The starting design was a 63-residue minibinder that laid two helices and a long N-terminal loop against the transcriptional regulatory protein BaeR from Chloroflexota. The structures and binding outcomes described here were all predicted by computation, and none was measured.

Target sequence: MAIILYVEDHPPAQLLMGAVVAEMTIHTLITAGNGEQARQAALQHRPALYIVDLDLPDTDGVSLIRQLKQIHSASAVLVSAYAESVDVERLSGIVDAYLAKPLDPTDVAQIIEHTLTGSN

Starting binder sequence: MRIFAASRRRRRRRPSRRERRIIRRILRRIEREFEALIAAGELREEYEESVREILARLRALLA

Predicted structure:
């Protein structure tokens, strides 16, 4: 059982992720609505996995992933609506996995398993 | 070394019976939480449409 930090400012999206994690995994989800809350959560809870939306009210998700990994090293998943425009070379070494919106429960569960079983 | 991407164009495989049961549980959980928030007056009207869209997409996976 691990702690997953989901960074997403849209409450309906948080509701969906919460339901998927509860029903398809043994893990615990905590949520943050912006980058500042996410950094505080990483300090306090030391999550084993970060799932971070690209578009956040105070920062972009890639920049936030860098900061979160400096606070506490863990695998990171980037969530974006722009699957075909993701620059994999730029993100390599920062982002470990990618989820495209709209989120599919099976894809979410698969990526969580992949990133948590492939981690240290 | 490529970034793992789970949600490319994945039309080839429909959900198994077990996956459909789990999706139904997700759908019911969201419905109950949505109804509870509405009853408590705690859900902003602007989010109601987003929740209904999420529910519709989940139901489409079961179709």
């Amino acid at each position: 059982m691990a702690i997953i930090l989901y960074v997403e400012d849209h409450p309906p999206a948080q509701l969906l992720m919460g339901a998927v994690v509860a029903e398809m995994t043994i893990h615990t989800l905590i949520t943050a609505g912006n980058g500042e809350q996410a950094r505080q959560a990483a300090l306090q809870h030391r999550p084993a996995l970060y799932i971070v939306d690209l578009d956040l009210p105070d920062t972009d998700g890639v920049s936030l992933i860098r900061q979160l990994k400096q606070i506490h090293s863990a695998s990171a998943v980037l969530v974006s609506a722009y699957a075909e425009s993701v620059d994999v070379e730029r993100l390599s070494g920062i982002v470990d996995a990618y989820l495209a919106k709209p989120l599919d429960p099976t894809d979410v569960a698969q990526i969580i398993e992949h990133t948590l079983t492939g981690s240290n | 070394m490529r970034i793992f991407a789970a949600s490319r164009r994945r039309r080839r495989r429909r959900p198994s019976r077990r996956e459909r049961r789990i999706i139904r549980r997700i759908l019911r959980r969201i419905e109950r939480e949505f109804e509870a928030l509405i009853a408590a007056g705690e859900l902003r009207e602007e989010y109601e449409e987003s929740v209904r869209e999420i529910l519709a997409r989940l139901r489409a996976l079961l179709a």

In the binder's first helix, I26 and I30 covered a largely hydrophobic surface including target L15, L16, A19, V20 and M24, while R25 and R29 formed salt bridges with target E23. The second helix ran from target H10 and P12 toward P102 and P105, with binder I54 and L58 meeting target L16. In the loop, binder F4 made backbone hydrogen bonds with target D96 and Y98 and rested against A97, I111 and H114.

## Round 1: I54S

The mutation I54S, in the second helix, sharply decreased predicted affinity. Isoleucine had packed against target P12 and L16, whereas serine only grazed L16, and binder A6 also lost contact with target I111. A small polar side chain probably could not cover this nonpolar patch.

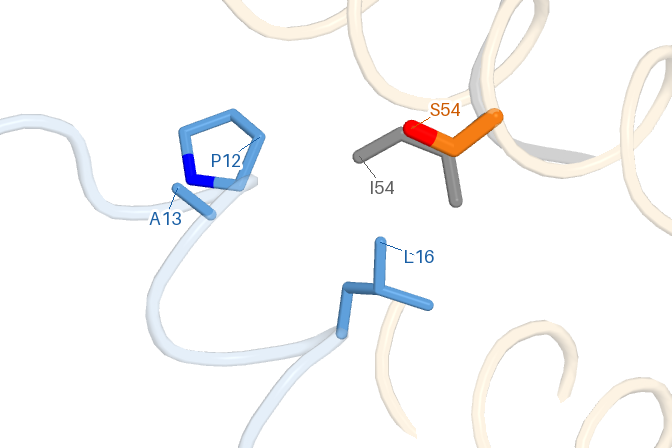
I54S beside target P12, A13 and L16, with the old side chain in gray, the new one in orange and target residues in blue. Dashes in these pictures mark polar contacts in a single prediction; the text goes by what most predictions agree on, which may be fewer bonds.

## Round 2: R10N, R13S and L58F

Combining R10N and R13S in the loop with L58F in the second helix gave a design far inferior to the start by the score. The arginines' faint contacts with target D107 and T106 disappeared. Phenylalanine still met target L16 and P105, but binder V51 lost target L15. The larger ring may have displaced the helix, although its effect was not isolated.

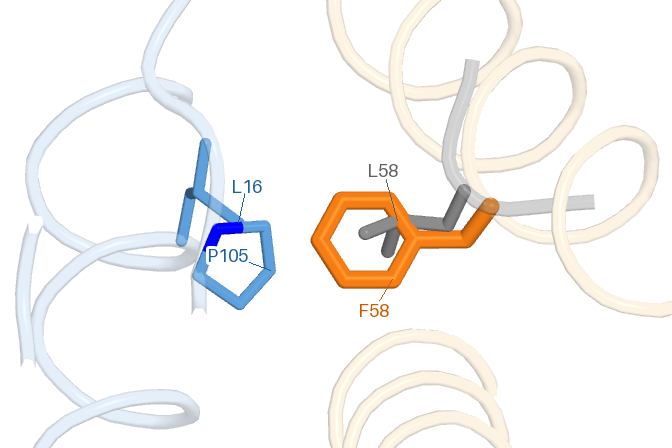
L58F with target L16 and P105.

## Round 3: L58S

Predicted affinity decreased steeply with L58S alone. Leucine had bridged target L16 and P105, and with serine the binder could no longer be placed reliably. This suggested that hydrophobic packing at this position helped to anchor the whole interface.

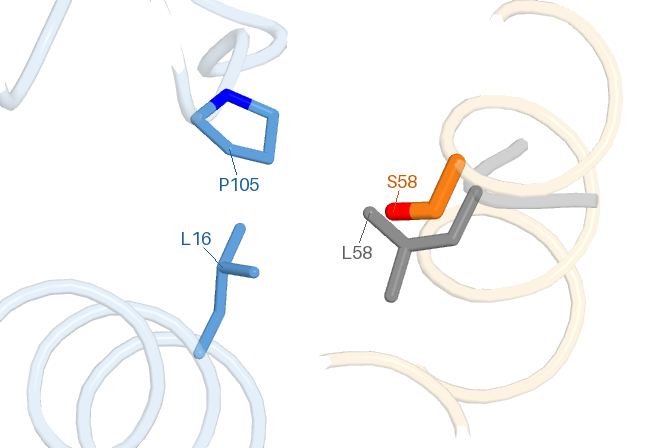
L58S near target L16 and P105.

## Round 4: R10H, E19D and L58V

A variant with R10H in the loop, E19D in the first helix and L58V in the second was far inferior by the score. Its binding position was too uncertain for contacts to be assigned. Binder R10 and E19 had only brushed target D107 and T106, so shortening the well-packed leucine was the likeliest cause, though an unproven one.

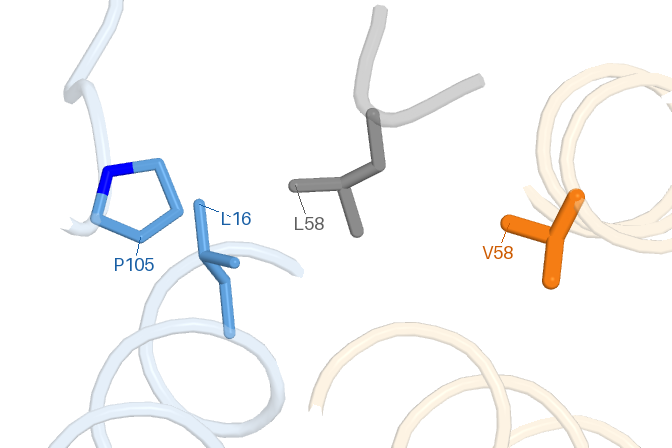
L58V with target L16 and P105, the variant superimposed on the earlier design's pose.

## Round 5: A5V, R25A and R29K

Together, the loop mutation A5V and the first-helix mutations R25A and R29K decreased predicted affinity. Valine made fuller contact with target Y98, but both salt bridges to target E23 were lost. Binder A25 still touched that glutamate, while K29, despite its positive charge, met only target A19 and A22. The lost charge pairing probably outweighed the added packing.

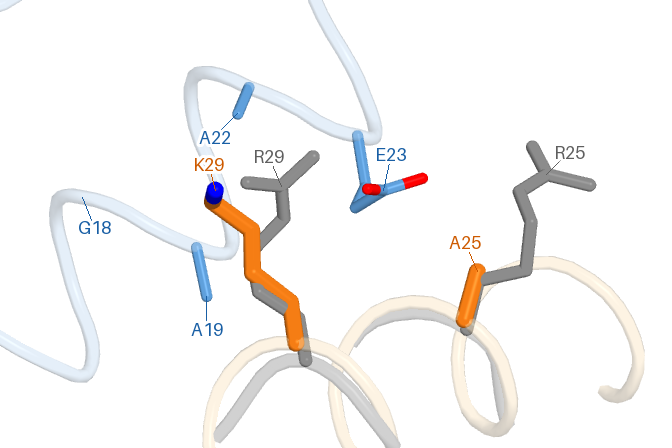
R29K and R25A facing target G18, A19, A22 and E23.

## Round 6: F4I, A6R and R29N

The combination of F4I, A6R and R29N was inferior to the start by the score. Isoleucine kept neither the packing nor the backbone hydrogen bonds of binder F4, and its neighbor I3 lost target A97. Binder position 6 left target D107 and I111 for marginal contact with A83 and A100, suggesting that the loop had shifted. In the first helix, N29 offered target E23 a hydrogen bond in place of a salt bridge. Any of these changes could have contributed.

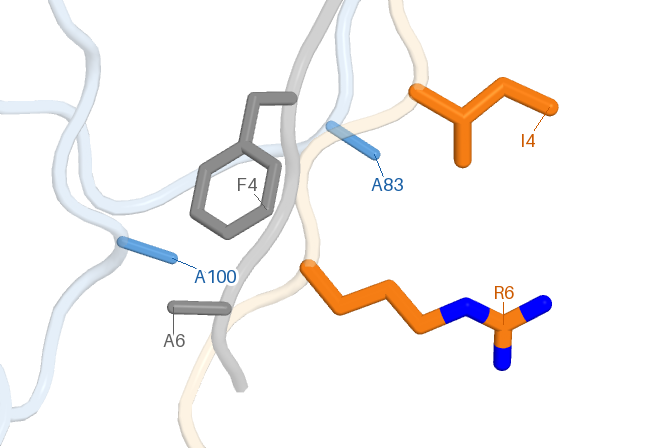
F4I and A6R with target A83 and A100, the old binder superimposed on the new pose.

## Round 7: Y47D, S50D and R57F

Three second-helix mutations, Y47D, S50D and R57F, together increased predicted affinity. Where arginine had met only target P102, phenylalanine lay along P102, L103 and D104. Both aspartates contacted target P12, although the tyrosine's contacts with target H10 and P11 and the serine's hydrogen bond to H10 were absent. Binder A6 also lost target D107 and I111.

The broader contact of the aromatic ring was a plausible source of the gain, but no variant separated it from the aspartates. All three mutations were carried forward in the best design so far.

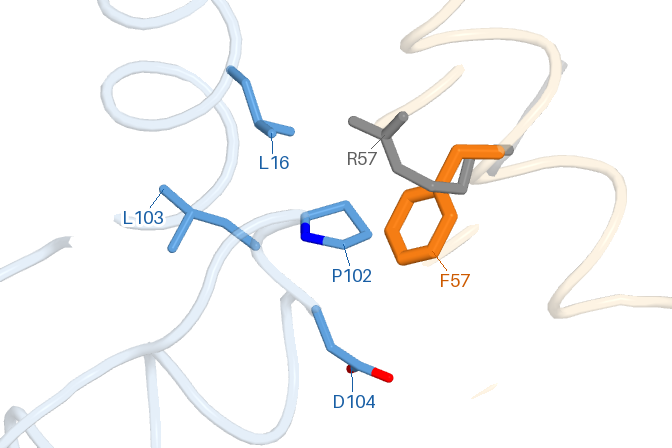
R57F with target L16, P102, L103 and D104.

## Round 8: E19Q

With E19Q in the first helix, predicted affinity stayed level with that of the best design so far. Glutamate and glutamine both just reached target T106, so the charge appeared to matter little. The mutation was not kept.

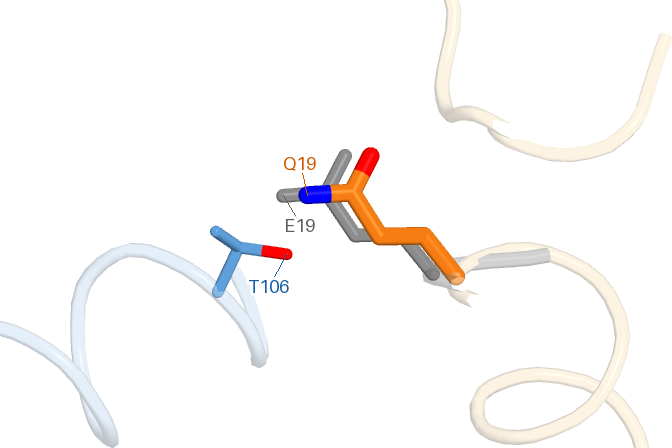
E19Q beside target T106.

## Round 9: L58A

The L58A variant was far inferior by the score. Alanine held neither of the leucine's contacts with target L16 and P105. Binder I26, R29 and I30 lost target P105, A22 and L15, respectively, while binder F34 gained target P12 and L15 and binder L37 also reached L15. Removing the leucine's bulk seemed to let the binder settle into a less favorable position.

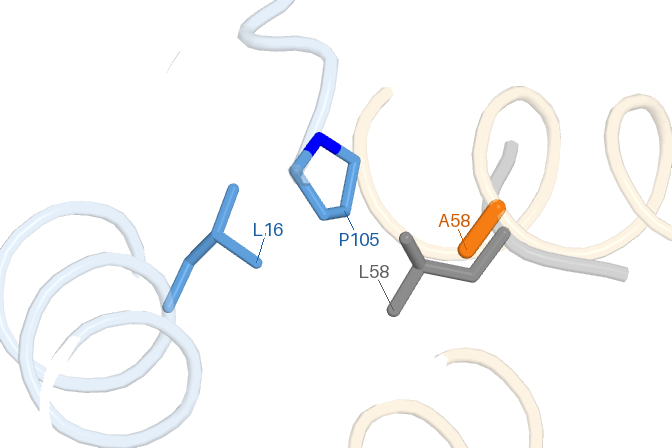
L58A with target L16 and P105.

## Round 10: I30Y

Introducing I30Y into the first helix decreased predicted affinity. Tyrosine retained target L15 and L16 and hydrogen-bonded to the backbone of P12, but gave up A19. Binder V51 lost target L15, while binder L61 gained target D104. The ring was perhaps too bulky for this site, at a cost that the new hydrogen bond did not repay.

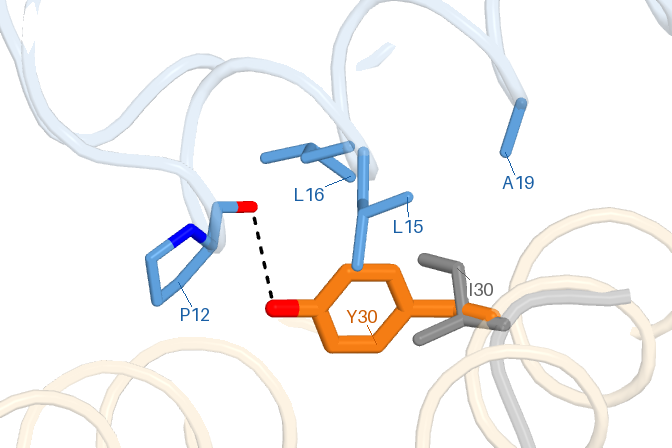
I30Y among target P12, L15, L16 and A19.

## Round 11: R12S

The loop mutation R12S left the score essentially unchanged and was not retained. Arginine had made only glancing contact with target D104, and serine had no persistent partner on the target.

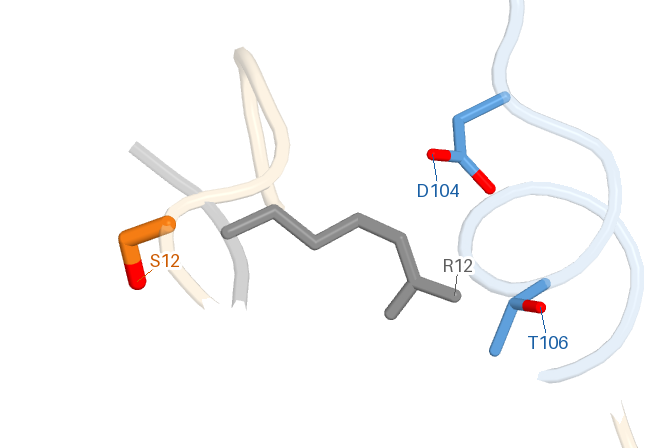
R12S near target D104 and T106.

## Round 12: R12L

At the same position, R12L made no appreciable difference to predicted affinity. Leucine also lost the faint contact with target D104 and formed no other. Since polar and hydrophobic replacements behaved alike, this side chain probably contributed little, and the arginine stayed.

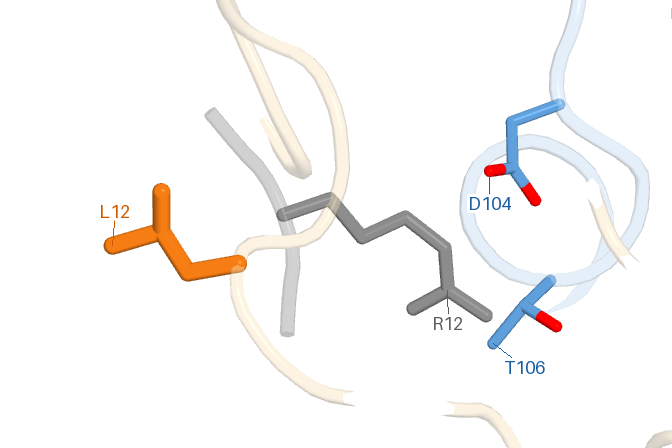
R12L near target D104 and T106.

## Round 13: I22G

The first-helix mutation I22G was superior by the score. Isoleucine had rested on target M24, whereas glycine only skimmed E23 and M24, so the local contacts did not explain the gain. Elsewhere, binder A5, A6 and E19 gained packing against target Y98, D107 and T106, respectively. Glycine usually destabilizes a helix, but removing the side chain may have let nearby segments sit closer to the target. I22G joined the three earlier mutations in the best design so far.

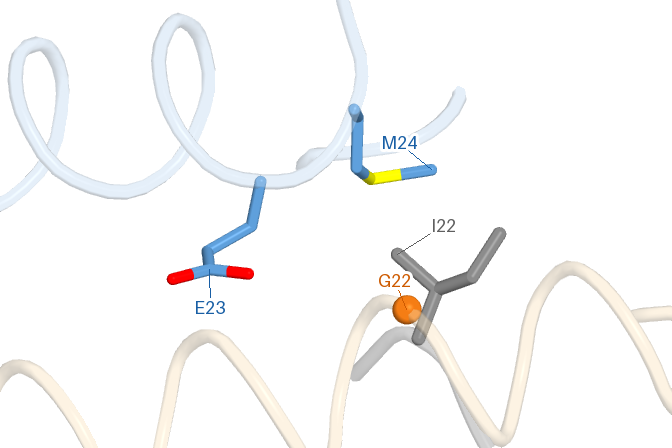
I22G beside target E23 and M24.

## Round 14: R25Y, I26M and D50Y

Predicted affinity decreased greatly when R25Y and I26M in the first helix were combined with D50Y in the second. Binder Y25 touched target E23 without the arginine's salt bridge or its hydrogen bond to the backbone, and M26 kept all the isoleucine's partners except E23. Binder D50 had hydrogen-bonded to target H10 in the best design so far, whereas Y50 lay against target P12 and A13, and binder D47 took up a bond to H10. Binder I23, R29 and I30 also lost contacts. Weaker charge pairing and disturbed packing could both have been responsible.

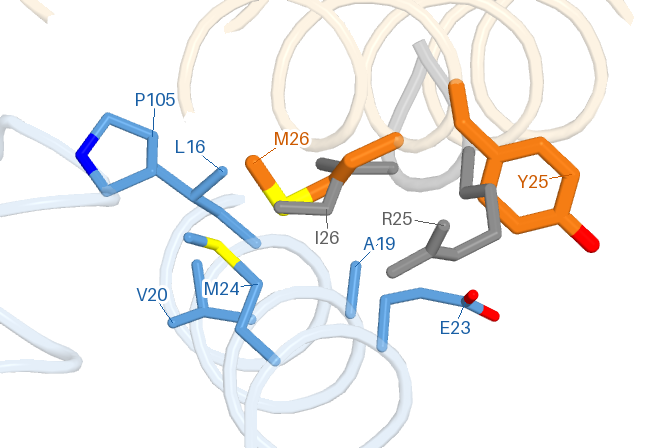
I26M and R25Y with target L16, A19, V20, E23, M24 and P105.

## Round 15: E19Q

Repeated in the design carrying I22G, E19Q was neither superior nor inferior by the score. Both side chains packed against target T106, a contact that apparently needed no charge. Binder A5 lost target Y98 without evident cost, and the mutation was not adopted.

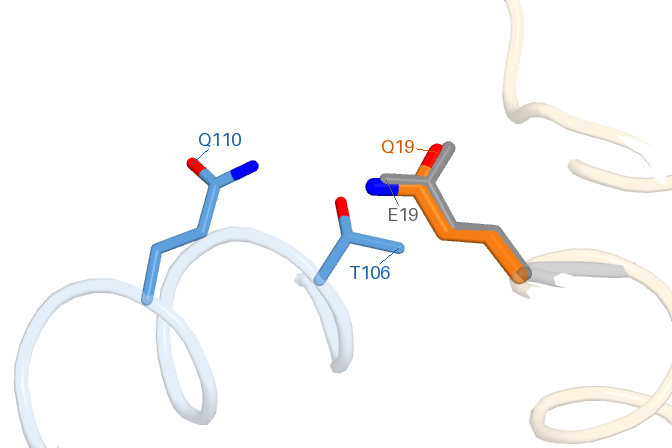
E19Q with target T106 and Q110.

## Round 16: S7G

Predicted affinity held steady with S7G in the loop. Serine and glycine each made slight contact with target A100 and D107, suggesting that the hydroxyl added little in this design. Binder A5 again lost target Y98, and the serine was retained.

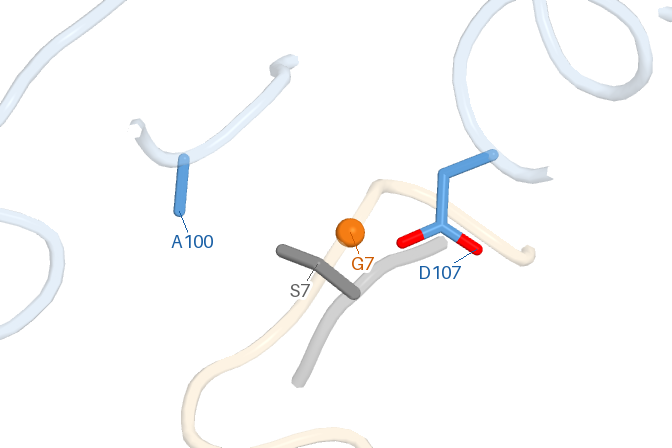
S7G near target A100 and D107.

## Round 17: R10M, D47S and I54P

The variant combining R10M in the loop with D47S and I54P in the second helix was far inferior by the score. Binder positions 47 and 54 both lost target P12, proline scarcely reached target L16, and methionine dropped a faint contact with target Q110. The first helix's contacts changed too, including loss of the bond from binder R25 to the target E23 backbone. Proline tends to disrupt helices, and the earlier I54S result made it the leading suspect among the three.

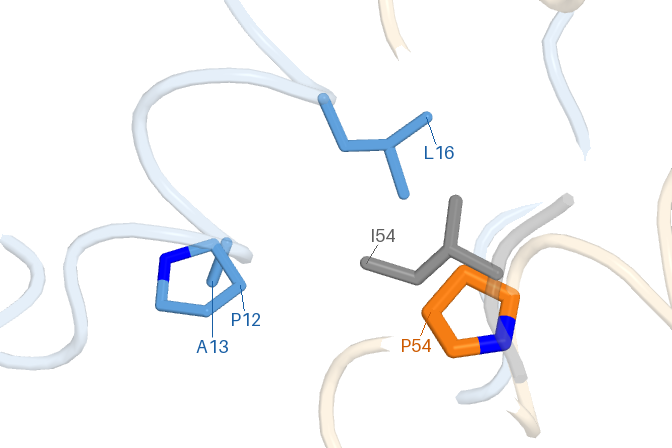
I54P with target P12, A13 and L16.

## Round 18: R8N, R13H and R29E

The loop mutations R8N and R13H, together with R29E in the first helix, decreased predicted affinity. Binder R29 had packed against target A19 and A22 and paired with E23, whereas glutamate brought a like charge close to E23. Repulsion was a likely contributor, but binder position 8 also lost target A83, and A5 lost target Y98. Binder position 13 had no stable contact before or after.

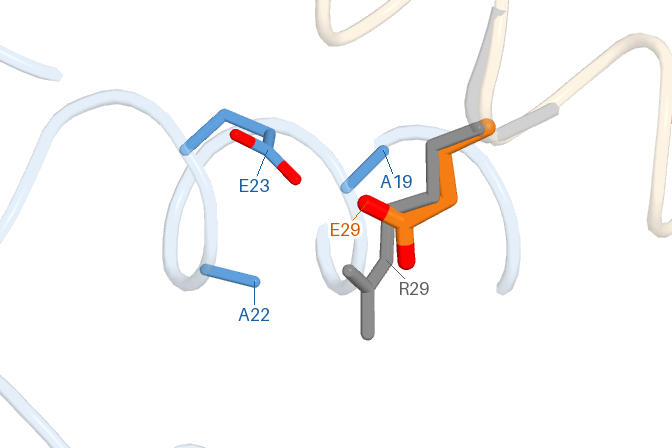
R29E facing target A19, A22 and E23.

## Round 19: I30V

By the score, I30V was about equal to the best design so far, and it was not kept. Valine retained target L15 but lost L16 and A19. This first-helix position thus appeared to tolerate a slightly smaller aliphatic side chain more readily than a large aromatic one.

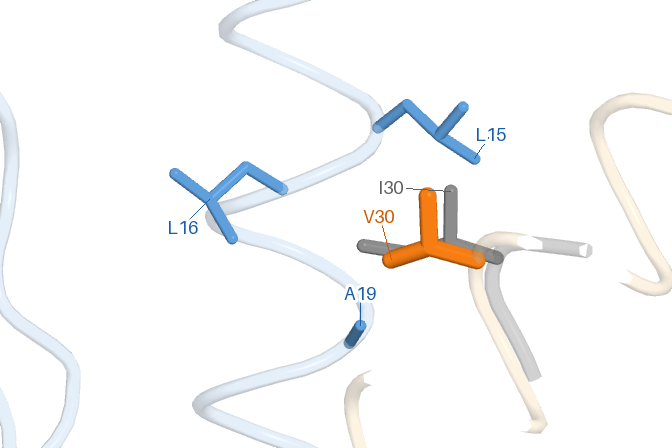
I30V with target L15, L16 and A19.

## The final design and the target's preferences

The best design overall came from round 13. It carried I22G, Y47D, S50D and R57F, was superior to the start by the score, and had a confidently predicted interface.

Final binder sequence: MRIFAASRRRRRRRPSRRERRGIRRILRRIEREFEALIAAGELREEDEEDVREILAFLRALLA

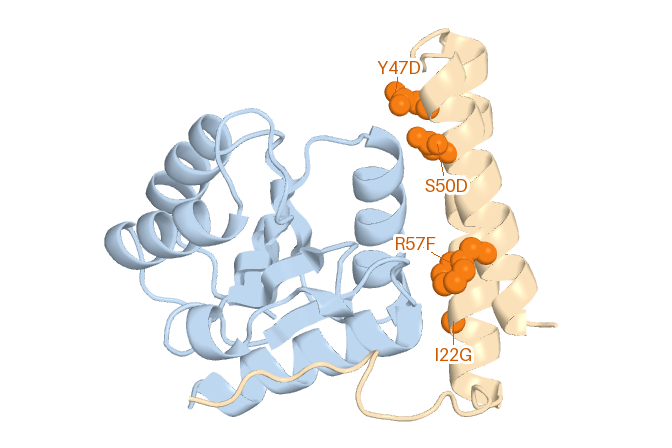
The final complex, with the target in pale blue, the binder in pale orange and side chains that differ from the start as orange spheres.

The predictions favored an aliphatic core over target P12, L15, L16 and P105. Binder L58 and I54 were its clearest anchors: small replacements alone were very costly, as were combinations containing L58F, L58V or I54P. Binder position 30 accepted isoleucine or valine but fared worse with tyrosine, while I26 made broad contacts but was never changed alone.

Around this core, the predictions favored arginines at binder positions 25 and 29 opposite target E23, and phenylalanine at position 4, where the loop paired with the target backbone. They also favored binder F57 along target P102 to D104, together with aspartates at binder positions 47 and 50 near target H10 and P12. Each of these preferences rested on combined mutations. Glycine at binder position 22 was favored on its own, whereas positions 7, 12 and 19 were indifferent to the single changes tried. The changes to avoid, by these predictions, were shrinking the hydrophobic anchors, crowding the core with aromatic rings, placing proline in the second helix, and removing or reversing the positive charge facing target E23.